# Side chains at the interface of a nanobody and a HAD-superfamily hydrolase

The starting design is a nanobody (VHH) of 120 residues, modelled against a mostly helical patch on its target, a HAD-superfamily hydrolase (subfamily IA, variant 3) from Candidatus Giovannonibacteria. All structures and outcomes here are computed, and none is measured.

Target sequence: MIKTILLDAGGVLYLNNGGKGYVNPPLLRFIQKNQDRYIFGVISMTQYDLENILAQDNIRQLFDIVLTTGKENLDKTNPEIYQLALKQLHSSAEEAIFIDNYEEYVQVAEKAGIKSILYTTFEKLESRLRALGINV

Starting nanobody: QVQLVESGGGLVQPGGSLRLSCAASGFTISDAVMSWVRQAPGEGFEWVSSISLSGRTKDGDSAKGRFTTSRDDAKNTLYLQMSNLQPEDTGVYYCATFIVDEDYTAIPSWGQGTQVTVSS

Predicted starting complex, target first:
Amino acid sequence: MIKTILLDAGGVLYLNNGGKGYVNPPLLRFIQKNQDRYIFGVISMTQYDLENILAQDNIRQLFDIVLTTGKENLDKTNPEIYQLALKQLHSSAEEAIFIDNYEEYVQVAEKAGIKSILYTTFEKLESRLRALGINV
Amino acid sequence: QVQLVESGGGLVQPGGSLRLSCAASGFTISDAVMSWVRQAPGEGFEWVSSISLSGRTKDGDSAKGRFTTSRDDAKNTLYLQMSNLQPEDTGVYYCATFIVDEDYTAIPSWGQGTQVTVSS
């Protein structure tokens, strides 16, 4: 049974319409609605201070962990970053899903034993979540 | 017309306590994740703590063991009980939330903030 949902920031939580980035509203509605059912975490390759960015946008509170490349000396091409996230959340790979818009990272997380979803649109993500028994 | 109005800030000595309040209007406070966010002089924003729709709390690193967030649904009011305050807790404390309506319009909402100053 899925209890942990790990997400990328860029291209997933934050979208870009050829200009200034903006938060992904239907995804954030899903995350906020389900705060009492699932544990949410962020794994990002960003060089920016993601903790501050999430706080400024009033969404930091939605996530139990925020992992970034420089802080952990790991990146998303290394399966250990997914194992670190699971350890910090007291979750097993079988209880987690990972959502990223970059195919290489999805494949690495799959090899680490985590069901993973390539993000394209919220509609397609919603369909995949329902197939996993997650209420959306 | 979502409004968040913080109060209860002030000047305290190190080791002191304060209770902050946030009166909410224009929405039901238990329908959103409510949070406290602070900004120290010359610094960025830091998430302090939050309370979920069901009443479960989460604390940021700076708040663990010292601050307690609670909610009074009948008064539509969020609280932050702060204890053992230190000079590094000085800053403006904001009540904050993020509301997405049925049209998927994202509405981040902030209060005006209340000043907390910890000084010997």
């Amino acid at each position: 049974m899925i209890k942990t949902i790990l997400l990328d920031a860029g291209g997933v939580l934050y979208l870009n319409n050829g200009g200034k980035g903006y938060v992904n509203p239907p995804l954030l509605r899903f995350i906020q609605k389900n705060q009492d059912r699932y544990i949410f975490g962020v794994i990002s390759m960003t060089q920016y201070d993601l903790e501050n960015i999430l706080a400024q946008d009033n969404i930091r509170q939605l996530f139990d962990i925020v992992l970034t490349t420089g802080k952990e000396n790991l990146d998303k091409t290394n399966p250990e970053i997914y194992q670190l996230a699971l350890k910090q959340l007291h979750s097993s790979a079988e209880e987690a899903i990972f959502i990223d818009n970059y195919e290489e990272y999805v494949q690495v997380a799959e090899k680490a034993g985590i069901k993973s979803i390539l993000y394209t649109t919220f509609e397609k993500l919603e369909s995949r979540l329902r197939a996993l028994g997650i209420n959306v | 017309q979502v409004q968040l109005v913080e109060s209860g800030g002030g000047l305290v000595q190190p080791g002191g306590s304060l209770r902050l309040s946030c009166a909410a209007s224009g929405f039901t406070i238990s329908d959103a994740v409510m949070s406290w966010v602070r900004q120290a002089p010359g610094e960025g924003f830091e998430w302090v703590s939050s309370i979920s729709l069901s009443g479960r709390t989460k604390d940021g690193d700076s708040a663990k063991g010292r601050f307690t967030t609670s909610r009074d649904d009948a008064k539509n009011t969020l609280y932050l009980q702060m204890s053992n305050l230190q000079p590094e807790d000085t800053g403006v404390y904001y009540c904050a939330t993020f509301i997405v309506d049925e049209d998927y319009t994202a509405i981040p909402s902030w209060g005006q903030g209340t000043q907390v100053t910890v000084s010997s």

Numbering is sequential along each chain, without an antibody scheme. The binder's CDR3 loop covers target V23 to Q32 and reaches target N58 and I59. In CDR1, V33 sits among target Q32, Q35, Q61 and L62, while CDR2 makes polar contacts with target Q35, D36 and D64. Framework residues F45, W47 and W110 lie along the target stretch from N52 to Q61. Every swap is made in the binder, on the running best.

## Design 1

Q: What does V33N do in CDR1?

A: It comes out behind in the prediction. Valine nestles among target Q32, Q35, Q61 and L62, with a backbone hydrogen bond to Q32. Asparagine keeps only L62, so a polar amide seems a poor substitute here.

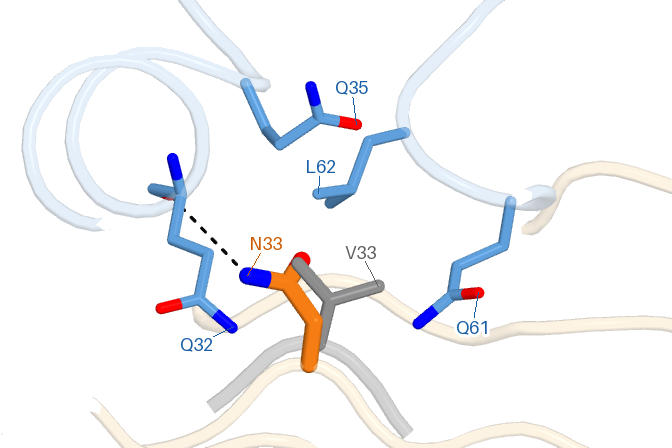
V33N beside target Q32, Q35, Q61 and L62, with the old side chain gray, the new one orange and the target blue. Dashes in these pictures mark polar contacts in a single prediction; the text goes by what most predictions agree on, which may be fewer bonds.

## Design 2

Q: How does Y104M fare in CDR3?

A: The prediction puts it ahead, making it the running best. Methionine rests against target P26 and R29, just as tyrosine does, so the contacts leave the gain unexplained.

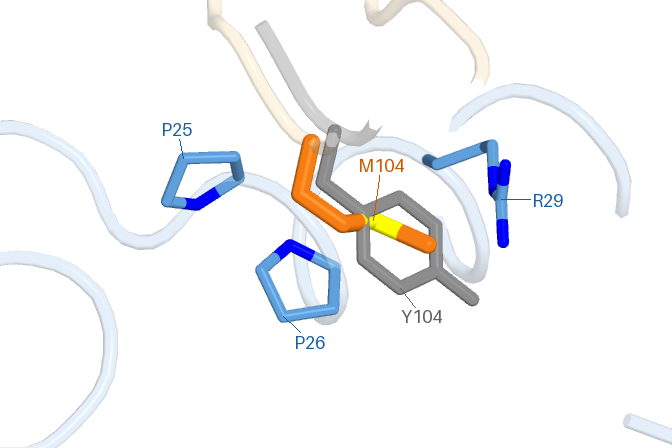
Y104M with target P25, P26 and R29.

## Design 3

Q: What follows from S30R in CDR1?

A: This design comes out behind in the prediction. Neither serine nor arginine holds a lasting contact with the target, and the interface offers no clear reason.

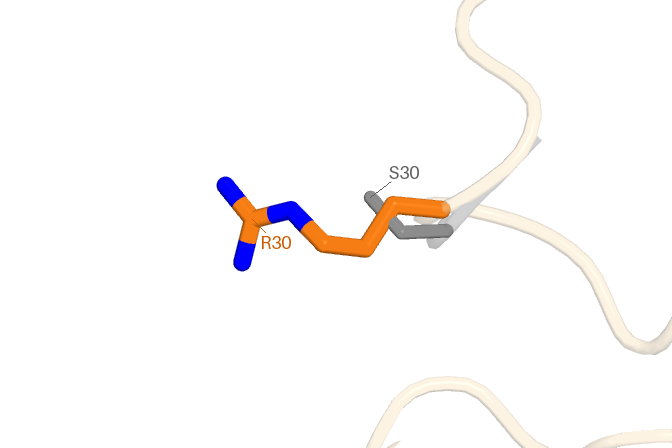
S30R, with no target residue near enough to draw.

## Design 4

Q: What about S35N, also in CDR1?

A: In the prediction, it falls behind. Serine fits against target Q61, whereas asparagine only grazes target N58 and Q61. Some contacts form elsewhere, but binder F45 loses target N52 and A55. The larger side chain may shift how the binder sits.

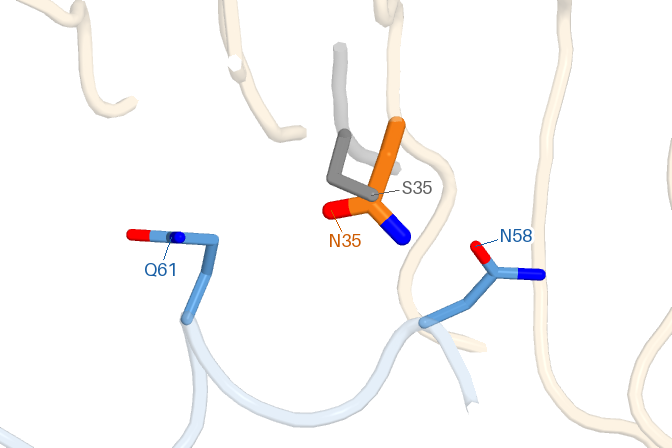
S35N with target N58 and Q61.

## Design 5

Q: What happens with F98D and S109N together in CDR3?

A: The pair comes out far behind, and the prediction gives no reliable placement for the binder. Beforehand, F98 leans on target L28 and I59, and the S109 backbone hydrogen-bonds to target N58. A charge among nonpolar side chains is plausibly costly, but the two swaps cannot be separated.

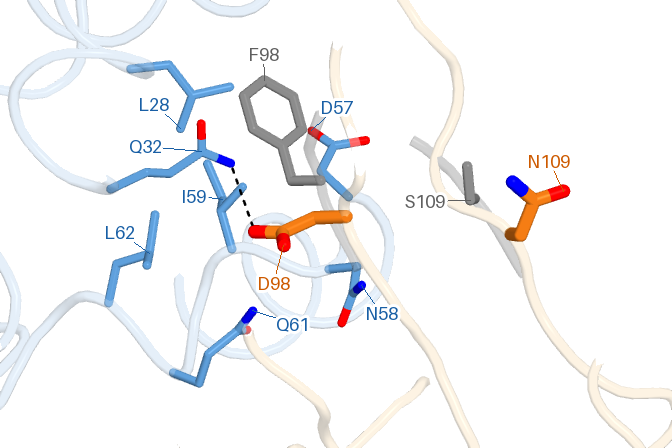
F98D and S109N with target residues including L28, Q32, N58 and I59.

## Design 6

Q: How do F98I and P108N fare together in CDR3?

A: They come out ahead in the prediction, and both join Y104M in the running best. Isoleucine retains target L28 and I59 and the backbone bond to Q32, and adds target N58. Where proline only brushes the target, N108 hydrogen-bonds to target N58 and the Q56 backbone. Binder S35 also gains a hydrogen bond to target Q61, while V33 loses some contact. Either swap, or both, could be responsible.

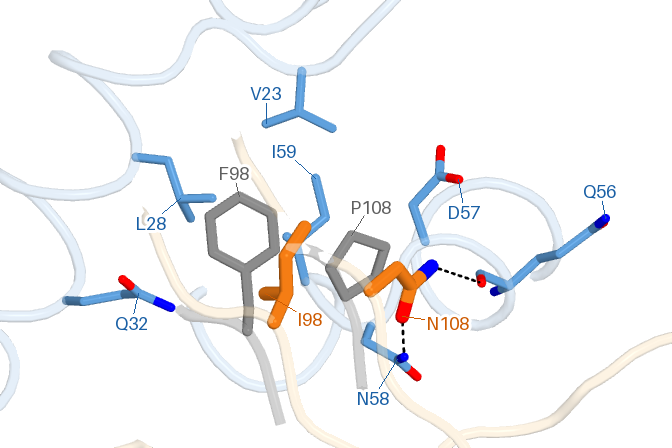
F98I and P108N with target residues including L28, Q56, N58 and I59.

## Design 7

Q: What is the effect of I98F with N108G?

A: The prediction places this design far behind. Restored phenylalanine touches target V23, L28 and I59 but gives up N58. Glycine has no side chain to bond with target Q56 and N58, a likely cost, though the pairing leaves each swap's share open.

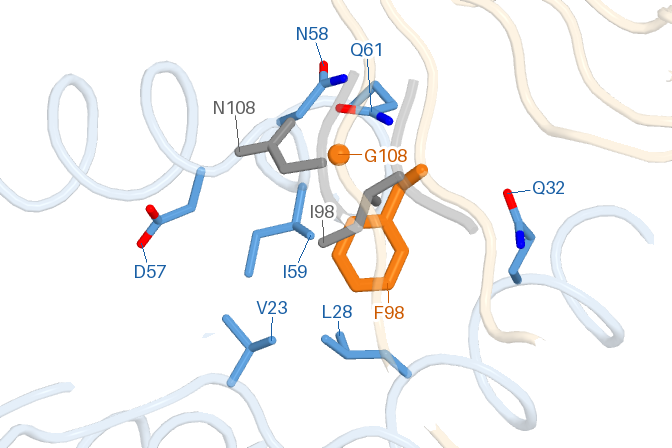
I98F and N108G with target residues including V23, L28, N58 and I59.

## Design 8

Q: What does V100D do in CDR3?

A: It comes out far behind in the prediction. Valine lies against target P25, L28 and R29. Aspartate forms a salt bridge with R29 but leaves the other two, and binder I98 loses target I59. The charge pairing apparently cannot repay the lost nonpolar contact.

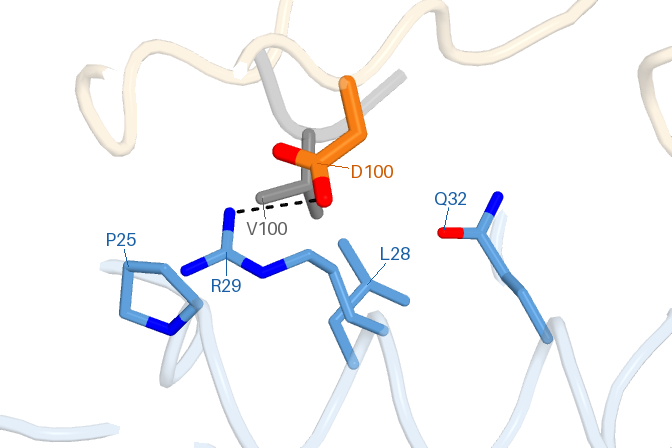
V100D with target P25, L28, R29 and Q32.

## Design 9

Q: Where do I98T and N108K leave the design?

A: Behind the running best, according to the prediction. Threonine keeps target L28 and bonds to the D57 backbone, but loses N58 and I59. Lysine trades the hydrogen bonds to target Q56 and N58 for a salt bridge with target D57. Either exchange could account for the drop.

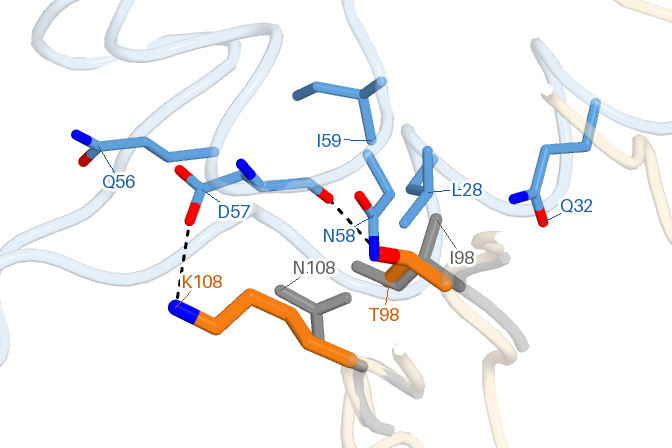
I98T and N108K with target residues including L28, D57, N58 and I59.

## Design 10

Q: How does R56I fare in CDR2?

A: It comes out about level in the prediction, so R56 stays. Arginine only skims target D36, and isoleucine settles against it. The closer contact brings no evident benefit.

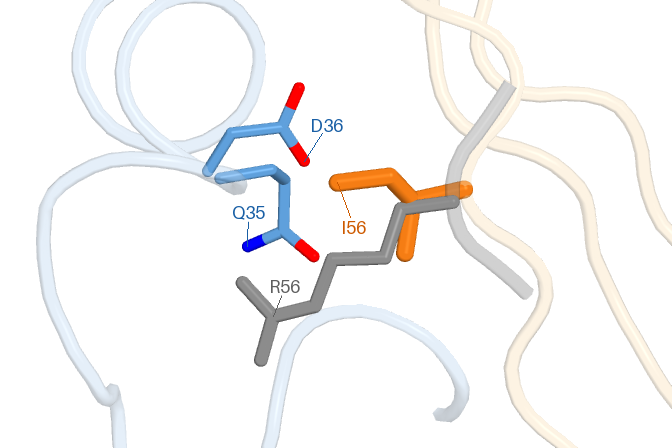
R56I with target Q35 and D36.

## Design 11

Q: What happens with N108V?

A: The design lands far behind in the prediction. Valine touches target D57 and N58, but its side chain cannot hydrogen-bond to N58 or the Q56 backbone. This swap stands alone, which suggests that asparagine's bonds matter.

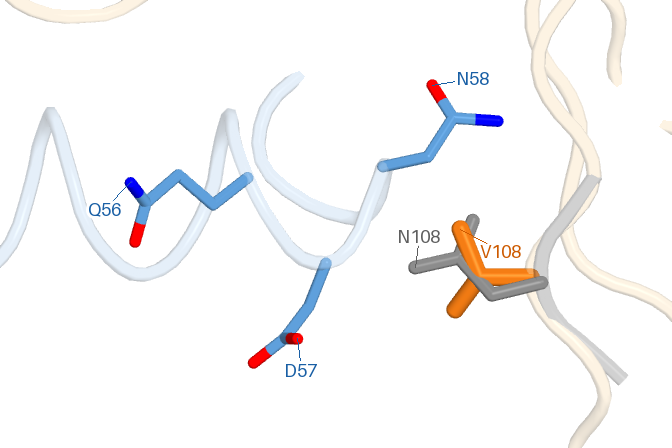
N108V with target Q56, D57 and N58.

## Design 12

Q: And with N108F?

A: This also comes out far behind in the prediction. The ring meets only target D57, the hydrogen bonds vanish, and binder I98 and W110 lose target N58. Nonpolar bulk seems unable to stand in for the amide.

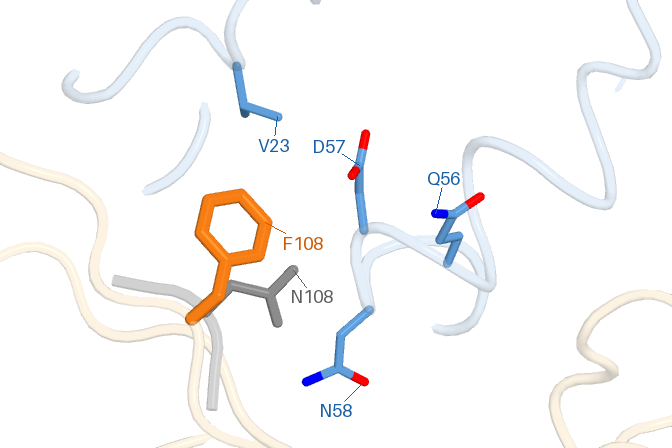
N108F with target V23, Q56, D57 and N58.

## Design 13

Q: What does S52I do in CDR2?

A: It comes out ahead in the prediction and is carried into the running best. Serine's hydrogen bond to target D36 gives way to isoleucine resting on target Q35. Binder L53 now reaches target K33, and binder R56 gains a salt bridge with target D36 and a hydrogen bond to the Q35 backbone. The benefit may come from the whole loop resettling.

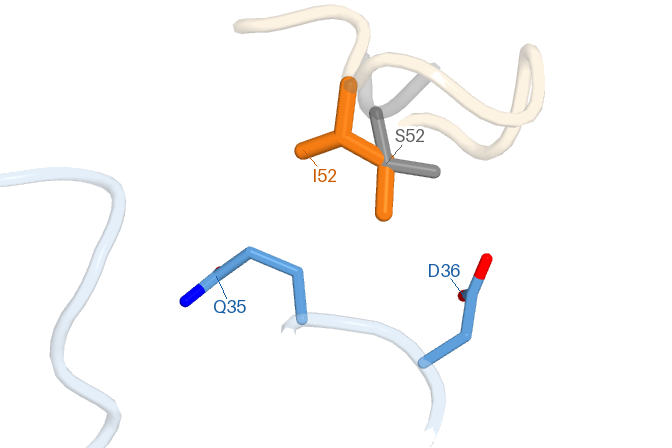
S52I with target Q35 and D36.

## Design 14

Q: What follows from S109E in CDR3?

A: The prediction shows little change, and S109 stays. Serine and glutamate both make only glancing contact with target N58, so the added charge seems to have little to act on.

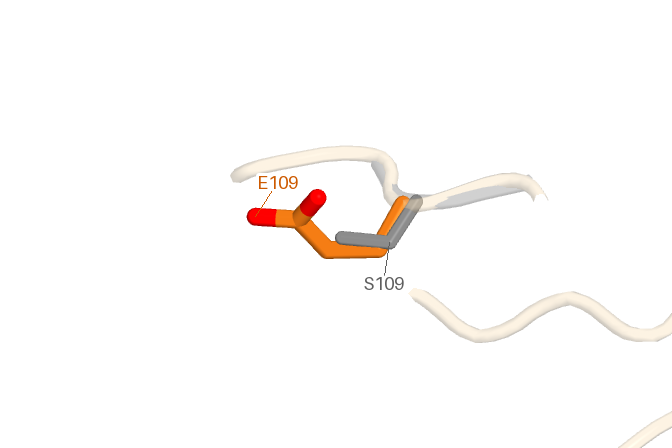
S109E, with no target residue near enough to draw.

## Design 15

Q: How does I52L compare?

A: The two come out roughly even in the prediction, and I52 is kept. Leucine lies against target Q35 as isoleucine does, suggesting that nonpolar bulk matters more here than branching.

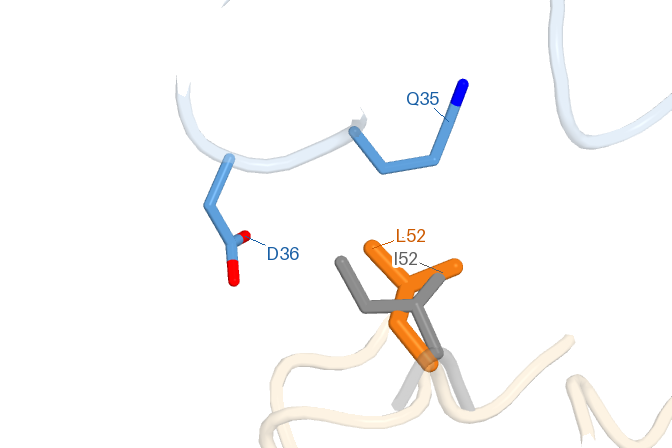
I52L with target Q35 and D36.

## Design 16

Q: What is the effect of L53G in CDR2?

A: This design comes out behind in the prediction. Leucine leans on target K33, while glycine makes no lasting contact, and binder N108 also loses target D57. The missing side chain, or a more flexible loop, may explain it.

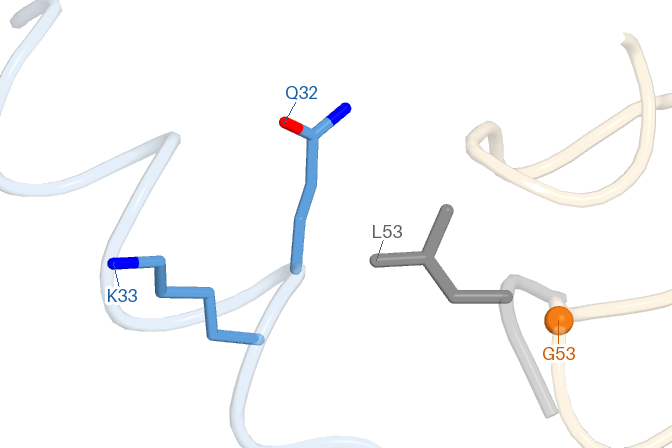
L53G with target Q32 and K33.

## Design 17

Q: What does M104D do in CDR3?

A: It finishes about level in the prediction, so M104 stays. Methionine's contact with target P25, P26 and R29 is exchanged for a salt bridge with R29. Here, unlike at binder position 100, that trade appears roughly even.

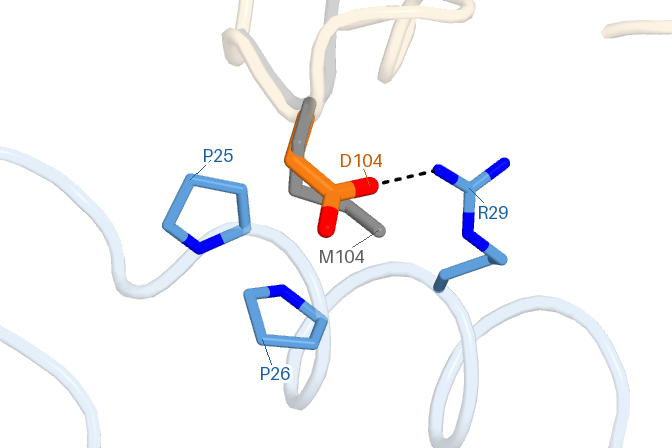
M104D with target P25, P26 and R29.

## The overall best

Design 13 is the overall best, carrying S52I, F98I, Y104M and P108N. It comes out far ahead of the start in the prediction, with a confidently modelled interface.

Final nanobody: QVQLVESGGGLVQPGGSLRLSCAASGFTISDAVMSWVRQAPGEGFEWVSSIILSGRTKDGDSAKGRFTTSRDDAKNTLYLQMSNLQPEDTGVYYCATIIVDEDMTAINSWGQGTQVTVSS

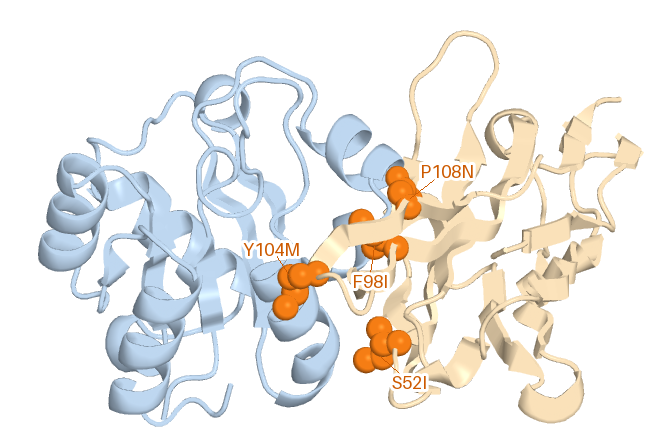
The final complex, with the target pale blue, the binder pale orange and the side chains changed from the start as orange spheres.

## What this target wants from a binder

The predictions favor nonpolar side chains over target V23, P25, L28 and I59, supplied by binder I98 and V100. Beside them, they favor asparagine at binder position 108, hydrogen-bonding to target N58 and the Q56 backbone. Position 104 is more tolerant: methionine and aspartate do about equally well, and methionine does better than tyrosine.

In CDR2, they favor isoleucine or leucine at 52 against target Q35, and leucine at 53 against target K33. With I52 in place, binder R56 pairs with target D36. Around target Q61, they favor keeping binder V33 and the small S35. Binder F45, W47, K58 and W110 also hold contacts from start to finish, though no swap tests them.

The predictions argue against aspartate at binder position 100, valine or phenylalanine at 108, asparagine at 33 or 35, glycine at 53 and arginine at 30. Polar residues at 98, and glycine or lysine at 108, also look unfavorable, but appear only in paired swaps. A new salt bridge is not enough in itself: the predictions favor keeping the nonpolar contact at 100 and the hydrogen bonds at 108.